# Editing a helical minibinder against a nucleotidyl transferase

The target was a polymerase nucleotidyl transferase domain-containing protein from Nitrobacteraceae.

Target sequence: MNSPDALAILRRSEPALRERGVLHAALFGSVARGENHSGSDVDIMVEIDPEARITIYDYVELKEYIANLFEGPVDVVNREGLKSYVAPAATADAVYAF

Starting binder sequence: GKLSKAEVWAMIDKKVNLALKKAKEELKKMVGDDDDDDAKKKIYKKILYKYLDPLNDFFERNLASQ

The predicted pose of the binder on its target:
Amino acid sequence: MNSPDALAILRRSEPALRERGVLHAALFGSVARGENHSGSDVDIMVEIDPEARITIYDYVELKEYIANLFEGPVDVVNREGLKSYVAPAATADAVYAF
Amino acid sequence: GKLSKAEVWAMIDKKVNLALKKAKEELKKMVGDDDDDDAKKKIYKKILYKYLDPLNDFFERNLASQ
């Protein structure tokens, strides 16, 4: 799946994702850089509203909701967790859907 | 020191991804292709919550004081 198609899916889903506590959603990794191949995961970064007070169960349902939007393998991570890693290249080319 | 909020979330993502993987593997052992989708979803959710329940304590202790 290419970056424009993945972004379109996320953008169409903005209202549902916001209802689930997502402030921002972006592509990162190989799909965001245009370096993907048929076996590549779609790497999605979400920024969670701390005021949404989601539970672990809500977070897992969010991950599964996003995964079900795509036909291929998807990896969903919380942007906050990426900040613990000094990996600016991992997020430097992030392409935000919203 | 203590784990930062960012370190806790990185661990949460790893633990949740493992729980999802284990729940899907266990589901495959328990259902056949002729089970309907609603039955599979109910069984999957039950298995998944079994793996998530221990993670809930970790989540609450490390993030609930935000």

All structures and effects on binding described here were computed rather than measured, and they may be mistaken.

1. The edit I to V at position 12, in the binder's first helix, was predicted to be neutral. Isoleucine had rested against target I56 and Y59, whereas valine, one carbon smaller, reached only Y59. The shorter hydrophobic side chain apparently sufficed, but the starting design remained the running best.

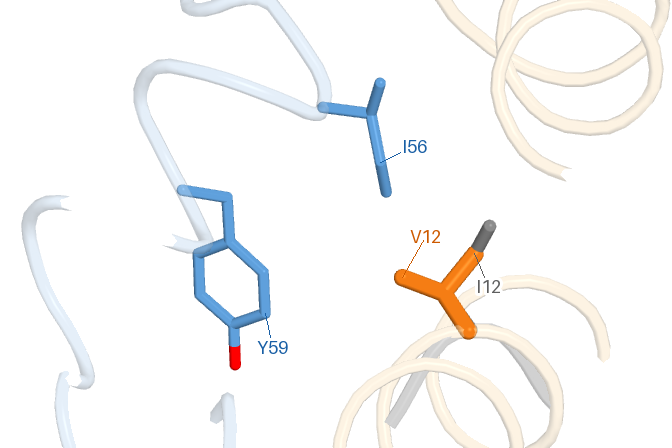
I to V at position 12 beside target I56 and Y59, with the old side chain gray, the new one orange and target residues blue. Each close-up shows one of several predicted models, with close polar atoms joined by dashes; only those that persist from model to model count as bonds in the text.

2. N to P at position 56 and F to R at position 59, both in the second helix, were together predicted to be strongly deleterious. Binder N56 had lain against target I56 and Y57, and binder F59 against target T55 and I56. Neither replacement held a lasting contact. Proline disrupts helices and arginine is a poor substitute for a hydrophobic ring, so either could have been responsible.

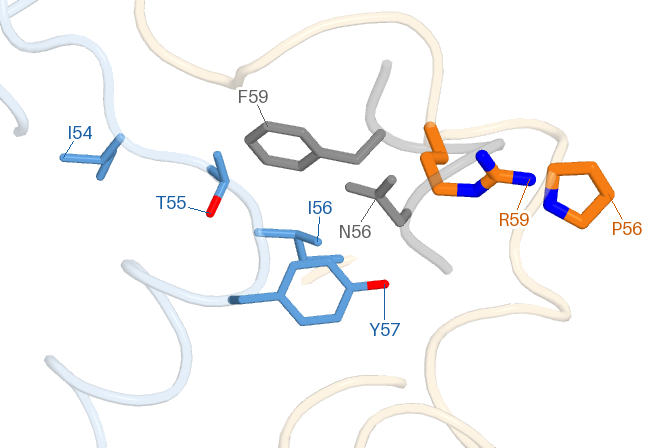
N to P at position 56 and F to R at position 59, with target I54, T55, I56 and Y57.

3. Changing D to E at position 53 was predicted to be neutral. Aspartate had made a hydrogen bond to target Y57, which the longer glutamate only grazed. That bond therefore seemed to contribute little, and the edit was not kept.

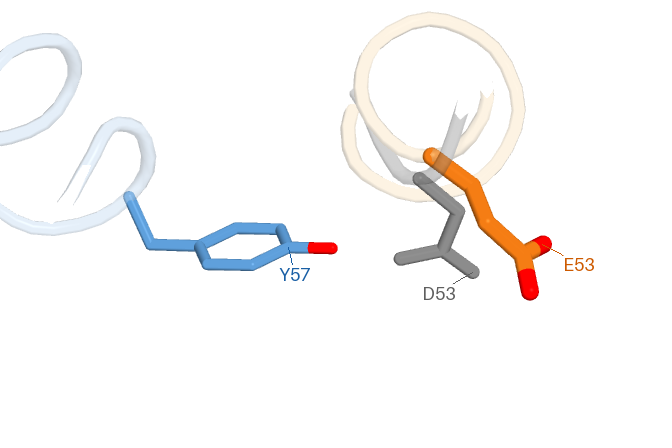
D to E at position 53, with target Y57.

4. A to Q at position 6 also gave a neutral prediction. Alanine had touched target S84; glutamine instead lay along target G81, L82 and K83 and hydrogen-bonded to the G81 backbone. The added contacts brought no evident advantage, and alanine stayed.

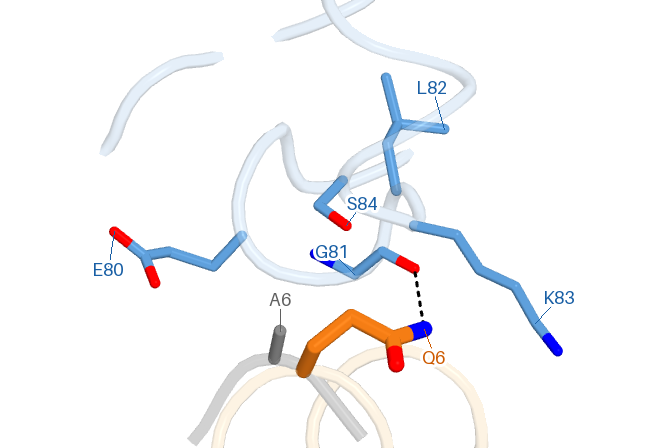
A to Q at position 6, with target residues E80 through S84.

5. The edit V to A at position 16, in the first helix, was predicted to be beneficial. Valine had touched target I56, V60 and K63. Alanine kept only K63, while binder L20 gained contact with target V60. The smaller side chain may have let the helix settle more comfortably, and alanine also favors helix formation more than valine does. This variant became the running best.

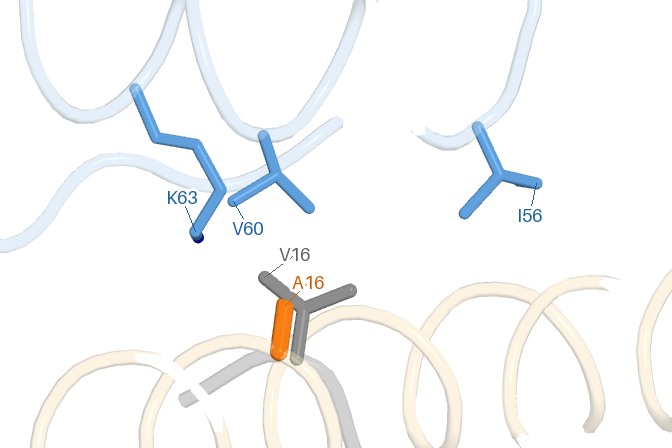
V to A at position 16, with target I56, V60 and K63.

6. For A to E at position 16, the predicted effect was strongly deleterious. Glutamate reached target V60 and formed a salt bridge with target K63, but binder K5, A6 and D13 lost their packing against target E80, S84 and Y59, respectively. Fitting a larger, charged group beside V60 probably disturbed the helix by more than the salt bridge could repay.

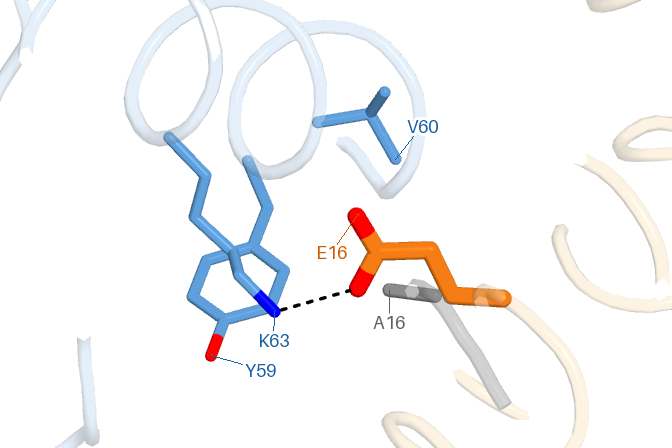
A to E at position 16, with target Y59, V60 and K63.

7. Combining K to L at position 5 with I to V at position 12 was predicted to be beneficial. Leucine lay against target E80, as lysine had, and valine again kept target Y59 while giving up I56. The contacts did not explain the gain. Valine alone had been neutral, but that was before position 16 changed, so neither edit could take sole credit. Both entered the running best.

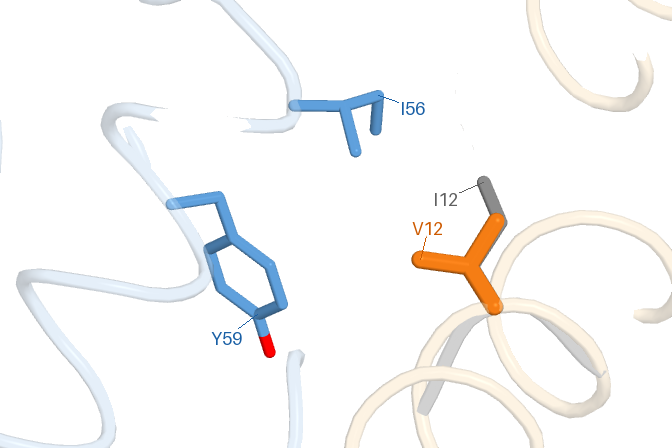
I to V at position 12, with target I56 and Y59.

8. A to Y at position 10 was predicted to be neutral. Alanine had only brushed target G81, and tyrosine made fuller contact with it. The position evidently had room for a ring but gained little from one, so the running best was unchanged.

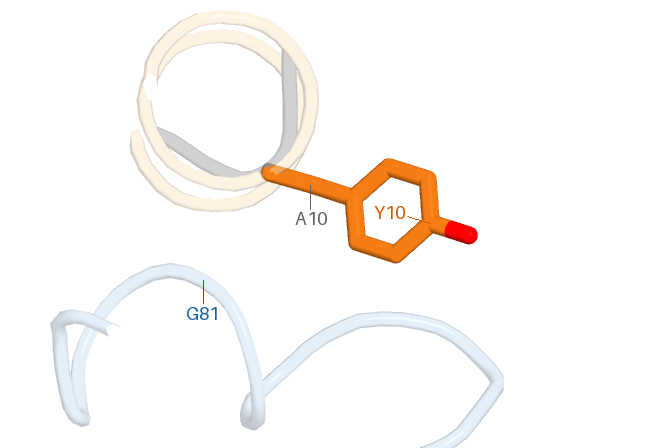
A to Y at position 10, with target G81.

9. A variant with K to P at position 45 and N to D at position 56 was predicted to be deleterious. Proline lost the lysine's faint contact with target E61, while aspartate kept target Y57 and added I56. Proline within the second helix was a plausible cause, although a new charge beside a hydrophobic target residue could also have been costly.

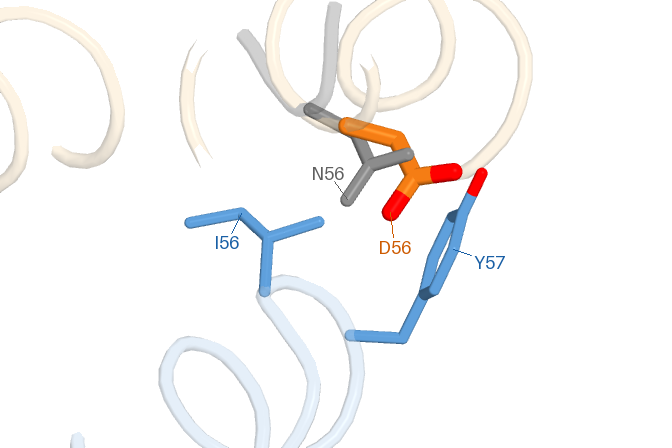
N to D at position 56, with target I56 and Y57.

10. The prediction for A to L at position 16 was deleterious. Leucine touched target Y59 and V60 as well as K63, and some new contacts appeared elsewhere, but binder L20 lost its contact with target V60. Since leucine is uncharged and suits helices, the result suggested that size itself was a problem here.

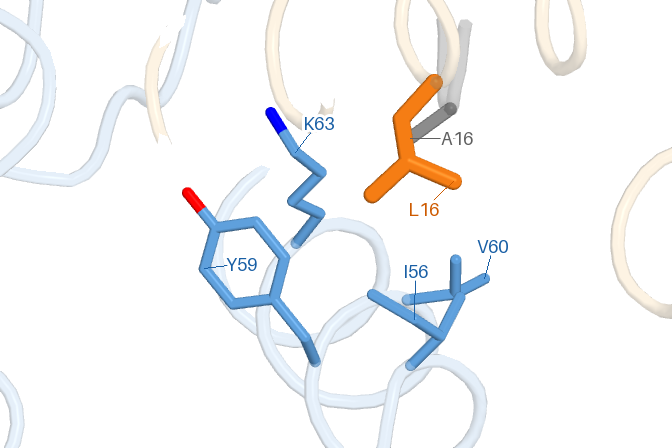
A to L at position 16, with target I56, Y59, V60 and K63.

11. L to Q at position 20 was predicted to be neutral and was not adopted. Leucine had rested against target V60 and E64; glutamine retained V60 and hydrogen-bonded to E64. Where a hydrophobic and an acidic residue meet, either kind of side chain seemed able to serve.

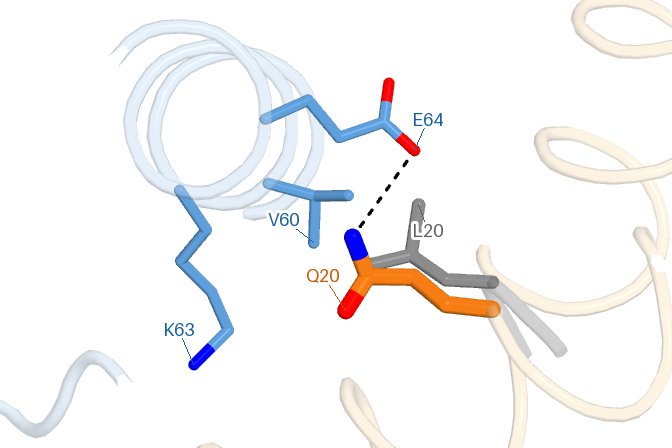
L to Q at position 20, with target V60, K63 and E64.

12. Together, A to F at position 16 and L to M at position 55 were predicted to be strongly deleterious. The original residues had touched target K63 and I56, respectively, but the variant could not be placed reliably on the target. Crowding by phenylalanine would fit the earlier results at position 16, though methionine was not tested separately.

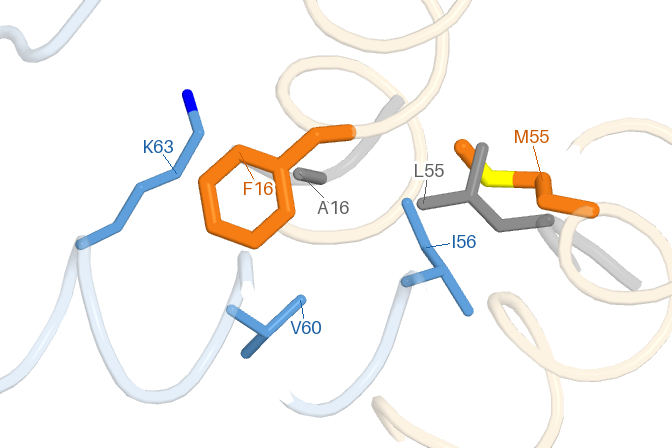
A to F at position 16 and L to M at position 55, with target I56, V60 and K63.

13. Shortening V to A at position 12 was predicted to be deleterious. Valine had leaned on target Y59, whereas alanine scarcely reached Y59 or I56. Binder L55 also lost target I56, and binder W9 picked up target I48 and I54, suggesting a rearrangement. Position 12 appeared to need the hydrophobic bulk that valine or isoleucine supplied.

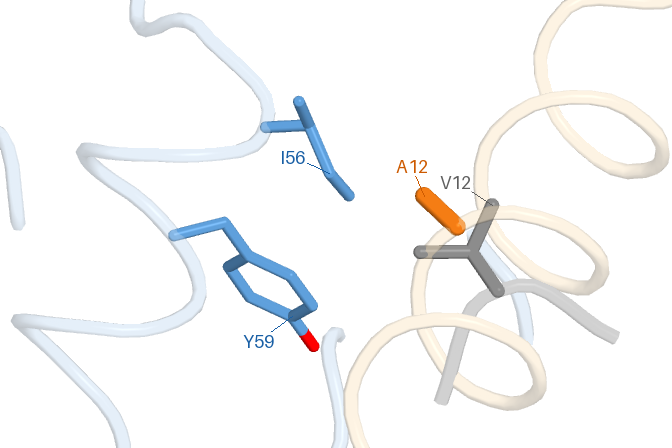
V to A at position 12, with target I56 and Y59.

14. The pair A to D at position 16 and L to D at position 20 was predicted to be strongly deleterious. Alanine had touched target K63, and leucine target V60 and E64; with the aspartates, no dependable binding arrangement emerged. Burial of charge near V60, repulsion from E64 and a weakened helix were all possible causes.

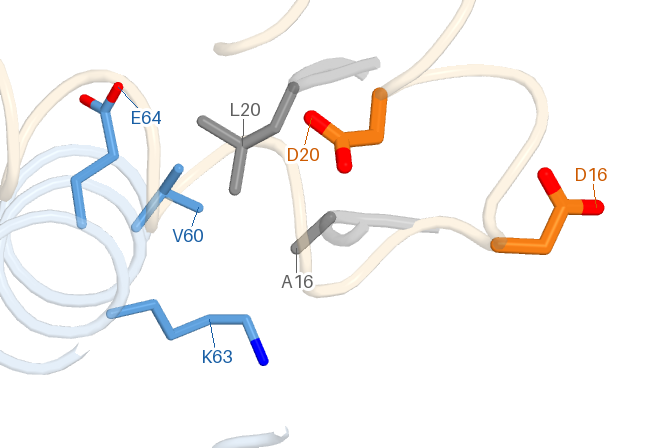
A to D at position 16 and L to D at position 20, overlaid on the earlier design's pose, with target V60, K63 and E64.

15. A to L at position 16 with Y to I at position 49 drew a deleterious prediction. Leucine again reached target Y59 and V60, and binder L20 again lost V60. Isoleucine kept neither the tyrosine's packing against target Y57 nor its hydrogen bond to target E61. Because leucine had been deleterious alone, the cost of losing the tyrosine remained uncertain.

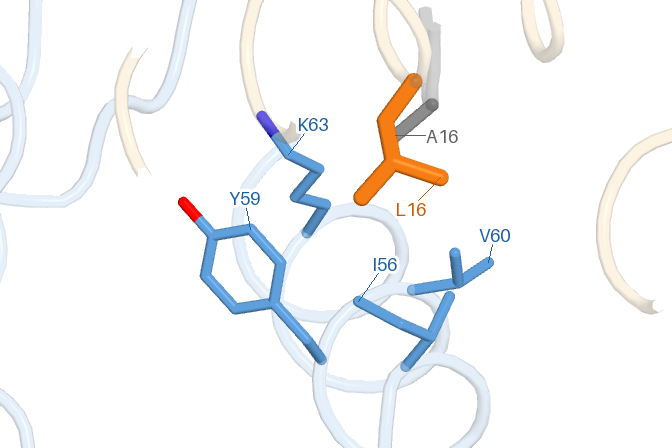
A to L at position 16, with target I56, Y59, V60 and K63.

16. Pairing Y to I at position 44 with F to W at position 59 was predicted to be deleterious. Isoleucine lost the tyrosine's packing and hydrogen bond with target E64. Tryptophan extended beyond the phenylalanine's contact with target I56 to I54, T55 and Y59, and hydrogen-bonded to the I54 backbone. The loss at position 44 may have outweighed these additions, or the larger ring may itself have fitted poorly.

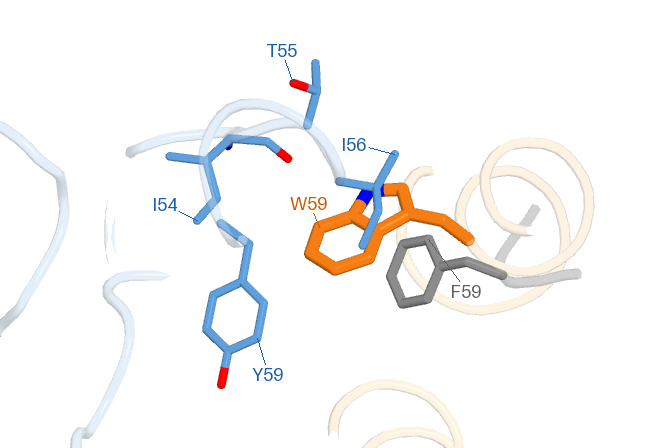
F to W at position 59, with target I54, T55, I56 and Y59.

17. D to W at position 13 and A to Y at position 16 were jointly predicted to be strongly deleterious. Aspartate had formed a salt bridge with target K63 and hydrogen bonds to target Y59 and the N78 backbone, while also touching V77. The variant had no trustworthy modelled placement. Tryptophan could not have reproduced that polar network, and tyrosine probably crowded the space alanine had occupied beside K63.

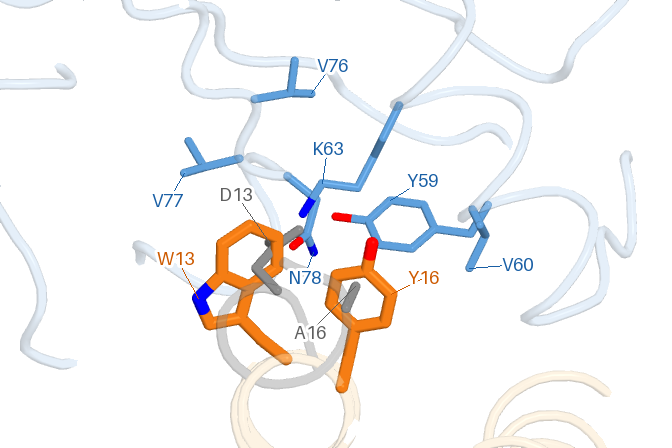
D to W at position 13 and A to Y at position 16, with target Y59, V60, K63, V76, V77 and N78.

18. The edit N to Q at position 56 was predicted to be beneficial. Asparagine had touched target Y57; glutamine also lay against target I56 and hydrogen-bonded to its backbone. Binder A10, V12 and L48 gained contacts with target G81, I56 and V60, respectively. Asparagine had made that hydrogen bond in variants 10 and 11 without an overall gain, so glutamine's longer reach or greater helix preference may have mattered too. This variant became the running best.

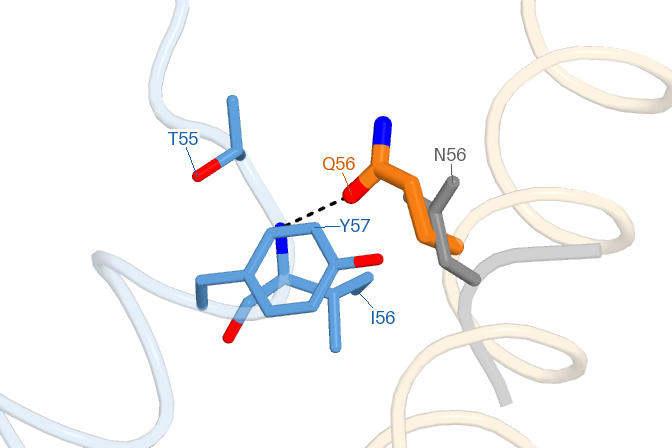
N to Q at position 56, with target T55, I56 and Y57.

19. W to R at position 9 with Y to Q at position 49 was predicted to be strongly deleterious. Tryptophan had spanned target Y59, N78 and E80, of which arginine kept only E80. Glutamine retained target Y57 but lost the hydrogen bond to E61, and binder L5, V12 and Y44 also lost packing. Removing the broad tryptophan ring was a likely cause, although the two edits were not separated.

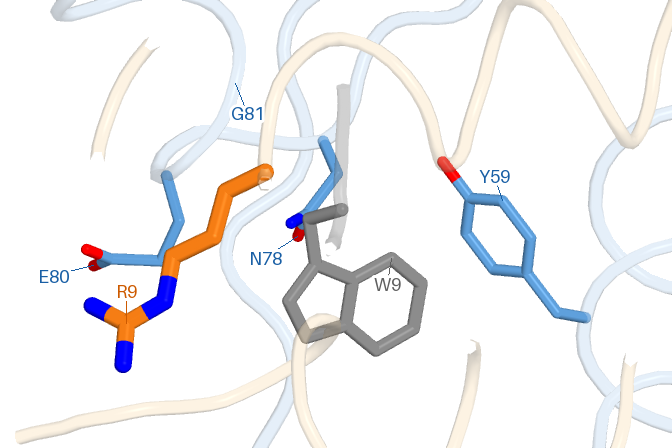
W to R at position 9, with target Y59, N78, E80 and G81.

Variant 18 was the best overall, with a confidently modelled interface and a large predicted improvement over the start. It carried K to L at position 5, I to V at position 12, V to A at position 16 and N to Q at position 56.

Final binder sequence: GKLSLAEVWAMVDKKANLALKKAKEELKKMVGDDDDDDAKKKIYKKILYKYLDPLQDFFERNLASQ

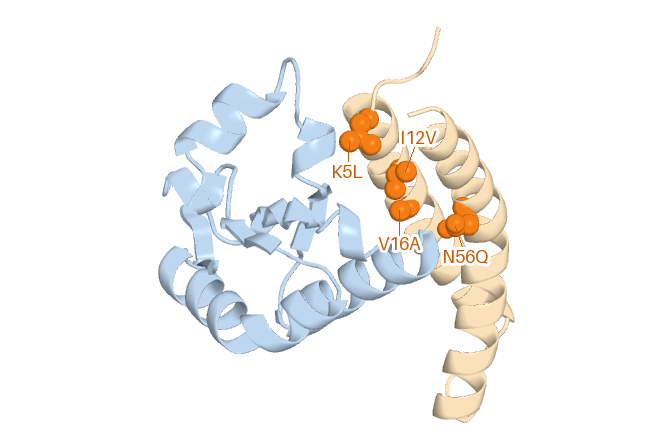
The final complex, with the target pale blue, the binder pale orange and the side chains that differ from the start shown as orange spheres.

The predictions favored two binder helices covering the target helix that bears I56, Y57, Y59, V60, K63 and E64. On the first binder helix, the clearest preferences were for a small alanine at position 16 and a medium hydrophobic residue, valine or isoleucine, at position 12. Leucine at position 5 was favored in combination with that valine. Binder W9, against target Y59, N78 and E80, and binder D13, linking target Y59, K63 and N78, appeared worth keeping, though each was changed only alongside another edit.

On the second helix, the predictions favored glutamine at position 56, reaching the backbone of target I56. Binder L48, L52, L55 and F59 supplied hydrophobic cover for target I56, Y57 and V60, while binder Y44 and Y49 offered hydrogen bonds to target E64 and E61. Positions 6, 10, 20 and 53 each tolerated a substitution. The predictions disfavored larger or acidic residues at position 16, alanine at position 12 and, on the evidence of paired edits, proline in the second helix or loss of the aromatic contacts. Added contacts alone were a poor guide to predicted binding.